# Fitting a nanobody to a helix-hairpin-helix domain

A small protein surface that mixes nonpolar side chains, charges and exposed backbone poses a chemical problem: a binder must cover the nonpolar parts without depriving polar groups of partners. The target here, a helix-hairpin-helix domain-containing protein from a Gammaproteobacteria bacterium, offered such a surface on two helices and their neighboring loops.

Target sequence: MKLISQSAVLATFLFSATLNASPVNINTASASDIAKSLSGIGMSKAQQVVKYRQKNGNFQNAADIVLVKGIGSSTYEKNKADILIK

Starting nanobody: QVQLVESGGGVVQPGRSLRLSCAASGSLDGLIKIGWYRQAPGKQRELVASIIVELSSINYADSVKGRFTISRDNSKNTMYLQMNSLKPEDTAVYYCYATLRDAAGGPDSEPILYWGQGTQVTVSS

Predicted complex (target, then binder):
């Protein structure tokens, strides 16, 4: 009985670890990778990131992600350490 | 609708200074980014300096770092570019620009980019 409880607790820790943001290059990554890597950016917003760079060229500054439809300053601040341009 | 009008361009000798102004008219509600681009004859338009307003994030092109300073006077809806130690390579038409998100359209509205008409800066001996 205790081993089953320990396995449930371990799964909770693994679930928490999988929710952490991770670095991603917004000039080269796919929408899927952007959505997996950045907190508060799902597939729809990640597709807008890719559309923006296709229309406007590569991001020259990470903070310029706030120019993407649906992405604002609070989302940028959450992720700024993980938003790479090179 | 936003209109941007640049002023302060001119002809100066190398090593001298100019200050460009960009006056905005209309509502700046939803302002995201303001800045300056320049375009020399036969060259692509390039970023000079910019501000992401809510973040106070300022960026300069490598070619102007330490010589140019972007600033803003919020009470008059005016942005400035102080250009010191001017070089012949700085000769270009300078454009101010602003990106706004429509405040009435909500946080998911498509941002709109506005350009000024440009002001000529010529640096020659």
């Amino acid at each position: 009985m205790k081993l089953i409880s320990q396995s449930a607790v371990l799964a909770t820790f693994l679930f928490s670890a999988t929710l952490n943001a991770s670095p991603v290059n917004i000039n080269t990554a796919s929408a899927s990778d952007i959505a997996k890597s950045l907190s508060g950016i799902g597939m729809s917003k990640a597709q807008q990131v890719v559309k923006y760079r296709q229309k406007n060229g590569n991001f020259q500054n990470a903070a310029d992600i706030v120019l993407v439809k649906g992405i604002g300053s609070s989302t940028y601040e959450k992720n700024k350490a993980d938003i790479l341009i090179k | 609708q936003v209109q941007l009008v640049e002023s302060g361009g001119g002809v100066v000798q190398p090593g001298r200074s100019l200050r460009l102004s960009c006056a905005a008219s209309g509502s700046l509600d939803g302002l995201i980014k303001i800045g300056w681009y320049r375009q020399a004859p036969g060259k692509q338009r390039e970023l000079v300096a910019s501000i992401i307003v809510e973040l106070s994030s300022i960026n300069y092109a490598d070619s102007v770092k330490g010589r140019f300073t972007i600033s803003r006077d919020n009470s008059k809806n005016t942005m400035y570019l102080q250009m010191n130690s001017l070089k012949p390579e700085d000769t270009a038409v300078y454009y101010c620009y602003a990106t706004l998100r429509d405040a009435a359209g909500g946080p998911d509205s498509e941002p709109i980019l506005y350009w000024g008409q440009g002001t000529q800066v010529t640096v020659s001996s």

Every structure and binding outcome below was computed, and none was measured. Residues are numbered sequentially along each chain, without an antibody numbering scheme.

Initially, the nanobody's first binding loop, CDR1, met target Asp64 and Leu67. CDR2 reached target Asn61, Val66 and the helix bearing Ser73, Tyr76 and Glu77, while CDR3 touched Leu67 and the nearby backbone. Each mutant was made from the current lead, the best design so far, and replaced it only if predicted to be better. All mutations were in the binder.

## Lysine 33 to arginine

The predicted effect of lysine 33 to arginine on binding was negative. In CDR1, Lys33 formed a salt bridge with target Asp64 and packed against Leu67. Arginine kept both interactions and added packing on Asp64, so the contacts did not explain the decline.

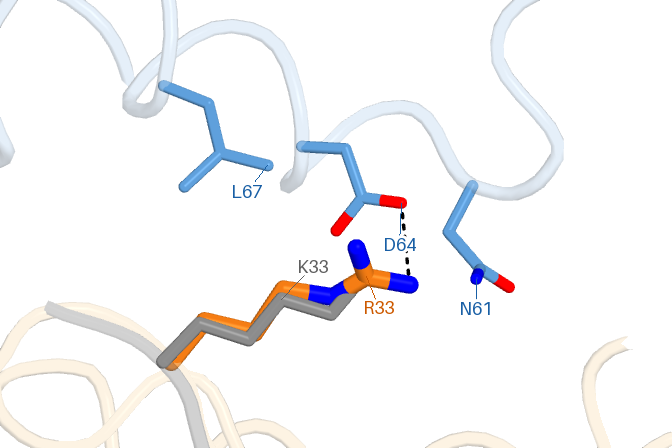
Lysine 33 to arginine beside target Asn61, Asp64 and Leu67, with the old side chain gray, the new one orange and target residues blue. The close-ups each come from a single predicted structure, whose polar contacts are dashed; the text follows the consensus of the predictions, so the two can differ.

## Glutamate 54 to arginine and leucine 55 to tyrosine

This pair was predicted to reduce affinity sharply. In CDR2, Glu54 had hydrogen-bonded to target Ser73, while Leu55 lay against Ser73, Tyr76 and Glu77. The mutant could not be placed reliably on the target. Charge reversal, added bulk or both might have been responsible.

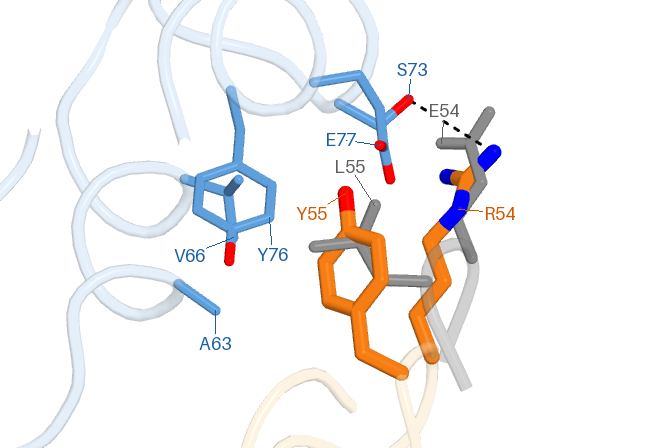
Glutamate 54 to arginine and leucine 55 to tyrosine near target Ser73, Tyr76 and Glu77.

## Serine 57 to isoleucine

Serine 57 to isoleucine was expected to raise affinity, and the mutant became the current lead. The small CDR2 serine had only grazed target Ala63. Isoleucine packed against both Ala63 and Tyr76, probably covering nonpolar surface that serine left exposed.

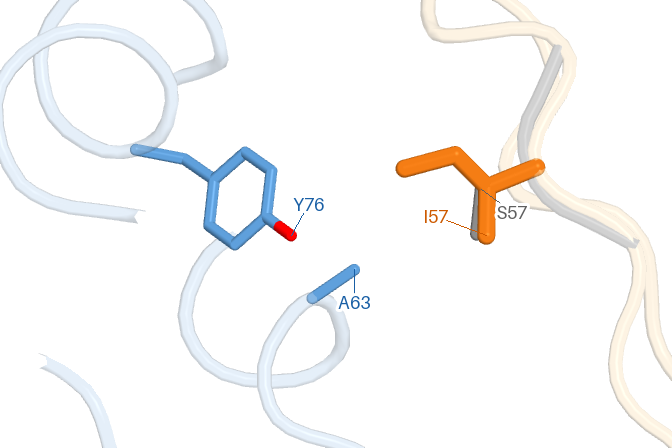
Serine 57 to isoleucine beside target Ala63 and Tyr76.

## Isoleucine 52 to serine and arginine 101 to alanine

In the calculations, these mutations weakened binding greatly. Ile52 in CDR2 had rested on target Val66, and Arg101 in CDR3 had hydrogen-bonded to the backbone of Val66, Val68 and Ile71. No dependable bound structure emerged. Nonpolar bulk and hydrogen-bond donors were removed together, so their contributions could not be separated.

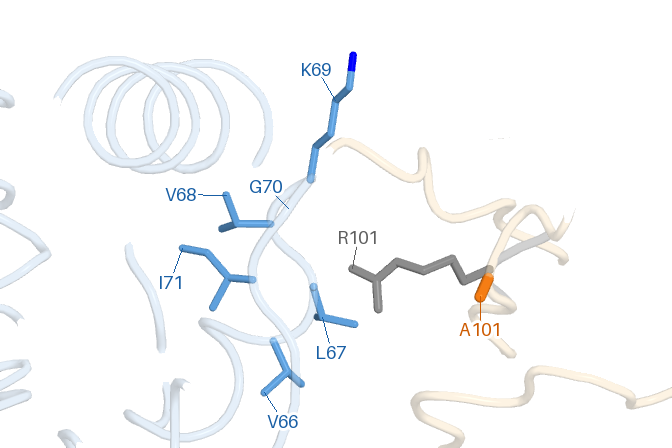
Arginine 101 to alanine, overlaid on the earlier pose beside target residues Val66 to Ile71.

## Lysine 33 to methionine and isoleucine 52 to tyrosine

Against the current lead, this mutant was predicted to be worse. Met33 retained the contact with target Leu67 but, being uncharged, lost the Asp64 salt bridge. Tyr52 exchanged packing on Val66 for Ala63 and Asp64, and hydrogen-bonded to the latter. The new interactions apparently failed to compensate.

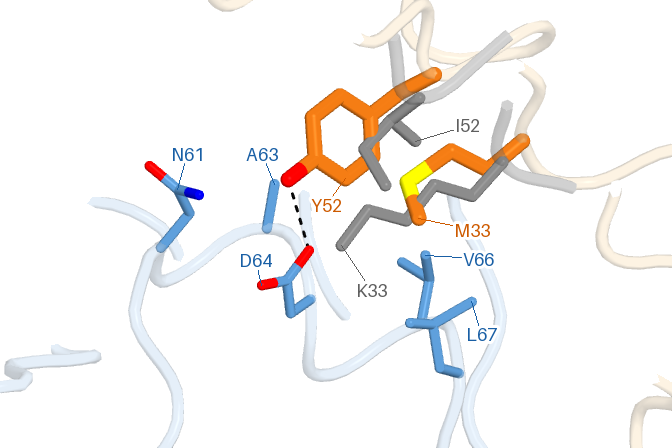
Lysine 33 to methionine and isoleucine 52 to tyrosine near target Ala63, Asp64, Val66 and Leu67.

## Isoleucine 57 to lysine

Isoleucine 57 to lysine had a negative effect on modelled binding. Lysine still touched target Ala63 but lost Tyr76. A flexible, charged side chain probably suited this nonpolar patch less well.

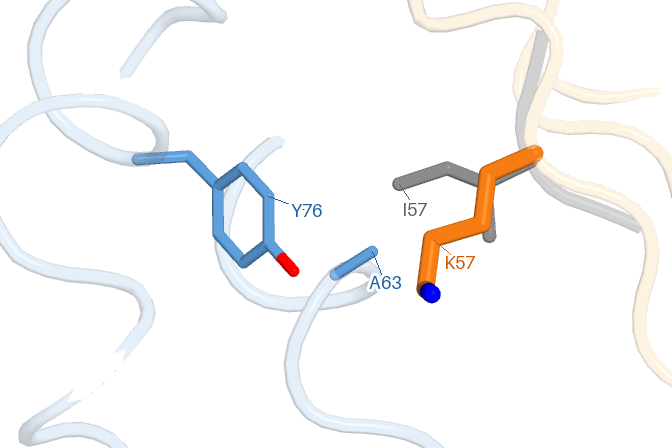
Isoleucine 57 to lysine beside target Ala63 and Tyr76.

## Glutamate 110 to arginine

Glutamate 110 to arginine was predicted to reduce affinity. The CDR3 glutamate had made only marginal contact with target Lys69. Arginine lay close to target Lys55, suggesting repulsion between positive charges.

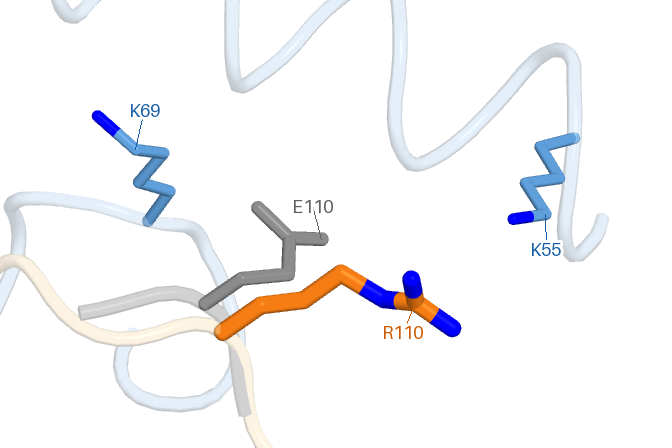
Glutamate 110 to arginine with target Lys55 and Lys69.

## Leucine 55 to isoleucine and glutamate 110 to aspartate

These two mutations were expected to lower affinity. Ile55 held on to target Tyr76 and Glu77 but lost Ser73, while Asp110, like glutamate, only brushed Lys69. The shifted branch point at 55 offered a plausible cause, although neither mutation was tested alone.

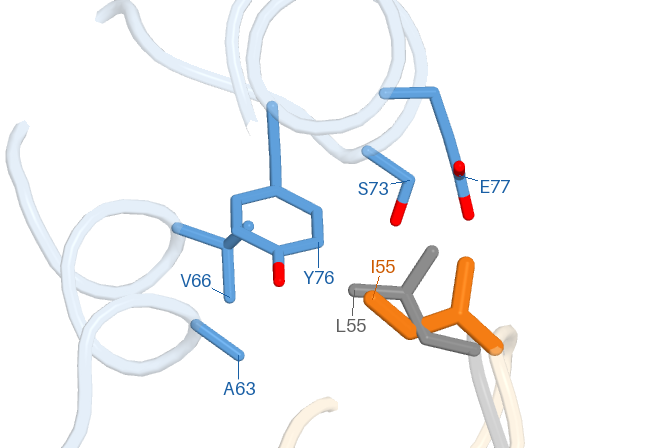
Leucine 55 to isoleucine near target Ser73, Tyr76 and Glu77.

## Isoleucine 52 to threonine and leucine 55 to valine

The calculations predicted much weaker binding for this pair and gave no trustworthy pose. Both mutations shortened CDR2 side chains, one that had covered target Val66 and one that had spanned Ser73, Tyr76 and Glu77. Too little nonpolar surface may have remained to seat the loop.

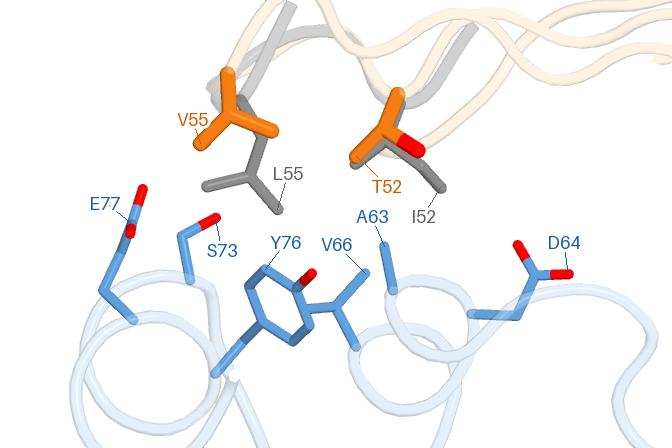
Isoleucine 52 to threonine and leucine 55 to valine, overlaid on the earlier pose near target Val66, Ser73, Tyr76 and Glu77.

## Threonine 99 to leucine

Threonine 99 to leucine was computed to be far worse than the current lead. Both residues packed against target Leu67 from CDR3, so no lost contact accounted for this. Threonine branches at its β-carbon and leucine one atom farther out, which may have altered the local fit.

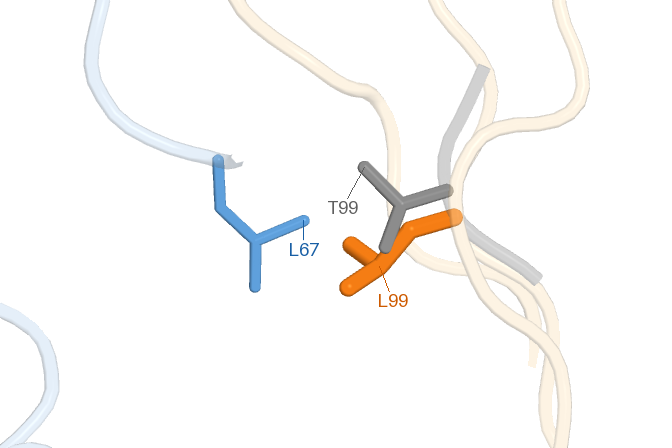
Threonine 99 to leucine beside target Leu67.

## Serine 109 to leucine and glutamate 110 to arginine

The predicted effect of this CDR3 pair was strongly negative. Leu109 grazed target Lys69 as serine had, and Arg110 left Lys69 for a faint contact with Asn56. Elsewhere, binder Arg101 lost its hydrogen bond to the target Val68 backbone. The drop exceeded that for Arg110 alone, suggesting that Leu109 helped disturb the loop.

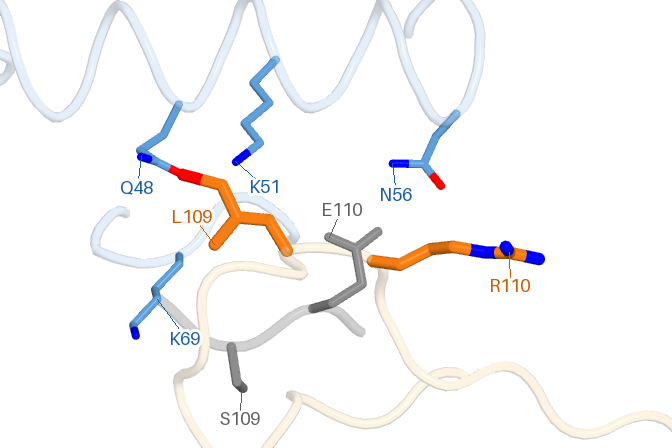
Serine 109 to leucine and glutamate 110 to arginine, with the old binder overlaid on the new pose near target Asn56 and Lys69.

## Threonine 99 to isoleucine and proline 107 to valine

Together, these mutations were predicted to enhance affinity, giving a new current lead. Ile99 still packed against target Leu67, and Val107 preserved proline's backbone-to-backbone hydrogen bond with target Gly70. Unlike leucine, isoleucine retained threonine's β-branch while adding nonpolar surface. That may have helped, but the gain could equally have come from Val107.

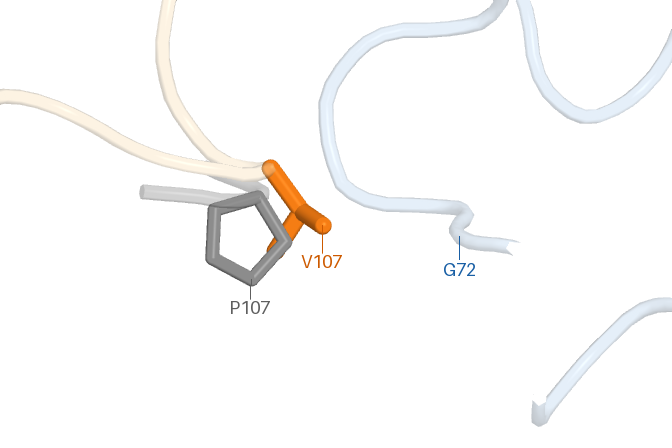
Proline 107 to valine near target Gly72.

## Isoleucine 32 to valine

Isoleucine 32 to valine was expected to leave affinity about the same and was not retained. Either CDR1 residue reached target Leu67, so isoleucine's extra carbon seemed dispensable.

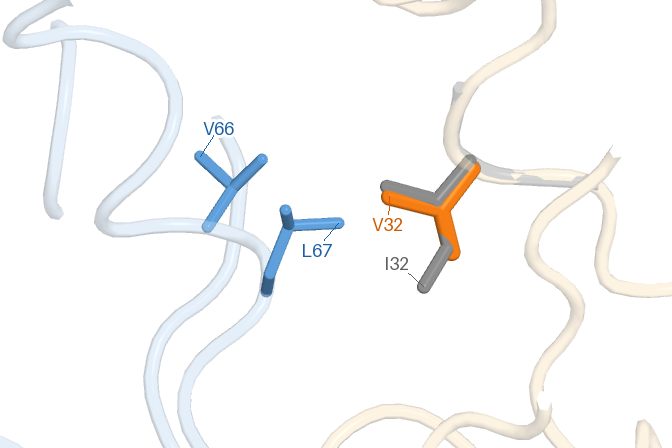
Isoleucine 32 to valine beside target Val66 and Leu67.

## Isoleucine 34 to glycine and glycine 105 to valine

The modelling predicted stronger binding for this mutant, which became the current lead. Neither position 34 in CDR1 nor 105 in CDR3 touched the target consistently, before or after. However, binder Ile52 gained packing on target Ala63, while binder Ile57 and Asn59 lost their packing on Ala63 and Asn61, respectively. The benefit was presumably indirect, perhaps through loop repositioning, and could not be assigned to either mutation.

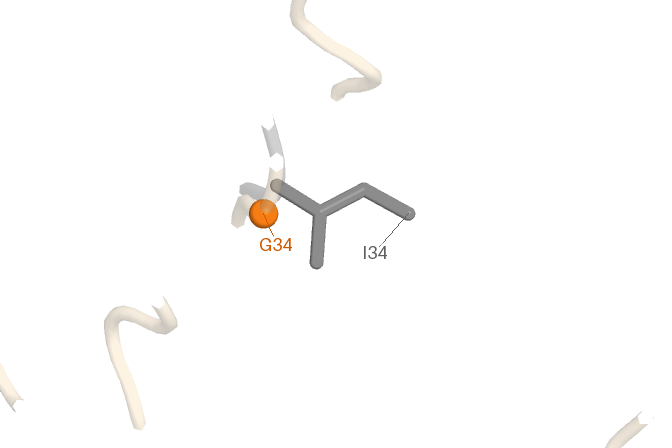
Isoleucine 34 to glycine, with no target residue close enough to be drawn.

## Isoleucine 52 to serine and aspartate 108 to asparagine

This mutant was predicted to bind far worse than the current lead, and its placement was uncertain. Ile52 had covered target Ala63 and Val66, whereas Asp108 in CDR3 had only skimmed Lys69 and Gly70. As in the earlier pairs, a small polar residue at 52 was a likely cause, though never isolated.

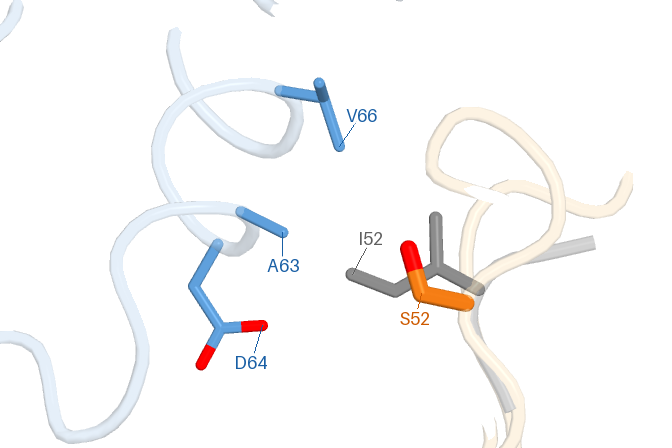
Isoleucine 52 to serine, overlaid on the earlier pose near target Ala63, Asp64 and Val66.

## Isoleucine 57 to phenylalanine

The computed effect of isoleucine 57 to phenylalanine was roughly neutral, so isoleucine stayed. The ring packed against target Asn61 and Ala63 in place of Tyr76. This position apparently accepted more than one hydrophobic shape.

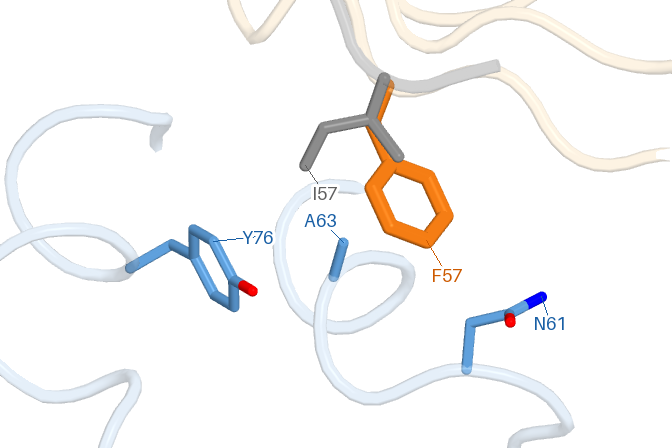
Isoleucine 57 to phenylalanine among target Asn61, Ala63 and Tyr76.

## Asparagine 59 to glycine and arginine 101 to lysine

This pair was predicted to reduce affinity. Glycine gave up a slight CDR2 contact with target Asn61. Lys101 kept the hydrogen bonds to the Val66, Val68 and Ile71 backbone and added packing on Leu67, but binder Ile52 lost contact with target Val66. That loss may have mattered, whichever mutation caused it.

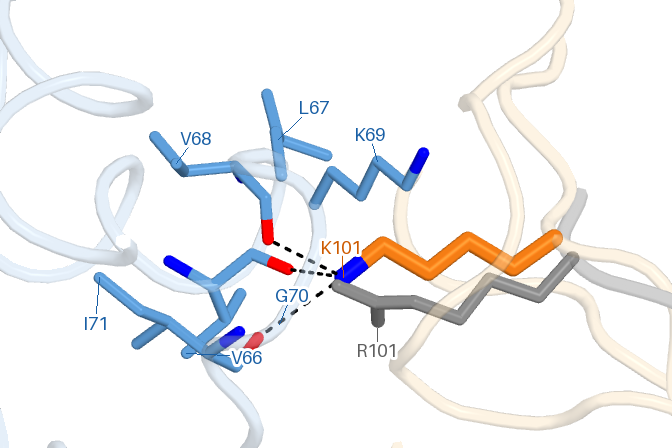
Arginine 101 to lysine beside target residues Val66 to Ile71.

## The resulting design

The best design combined serine 57 to isoleucine, threonine 99 to isoleucine, proline 107 to valine, isoleucine 34 to glycine and glycine 105 to valine. It was predicted to bind far better than the starting nanobody, with a confidently modelled interface.

Final nanobody: QVQLVESGGGVVQPGRSLRLSCAASGSLDGLIKGGWYRQAPGKQRELVASIIVELSIINYADSVKGRFTISRDNSKNTMYLQMNSLKPEDTAVYYCYAILRDAAVGVDSEPILYWGQGTQVTVSS

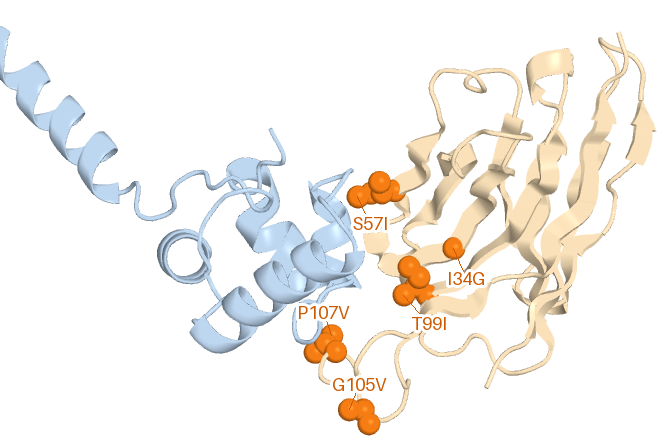
The final complex, with the target pale blue, the binder pale orange and side chains that differ from the start shown as orange spheres.

## What this target wants from a binder

The predictions favored hydrophobic side chains of particular shapes. Binder Ile52 covered target Ala63 and Val66, and Leu55 fitted the helix at Ser73, Tyr76 and Glu77. Position 57 accepted isoleucine or phenylalanine. Against target Leu67, the models favored a β-branched residue at 99 and either isoleucine or valine at 32.

The favored design also kept its polar links: binder Lys33 to target Asp64, Glu54 to Ser73, Arg101 to the backbone of Val66, Val68 and Ile71, and the backbone of Val107 to Gly70. Gly34 and Val105 were favored as a pair, despite making no steady target contact.

The predictions argued against arginine at 33 or 110, lysine at 57 and leucine at 99. More tentatively, because the mutations came in pairs, they discouraged small polar residues at 52, removing the charge at 33, and replacing Leu55 or Arg101.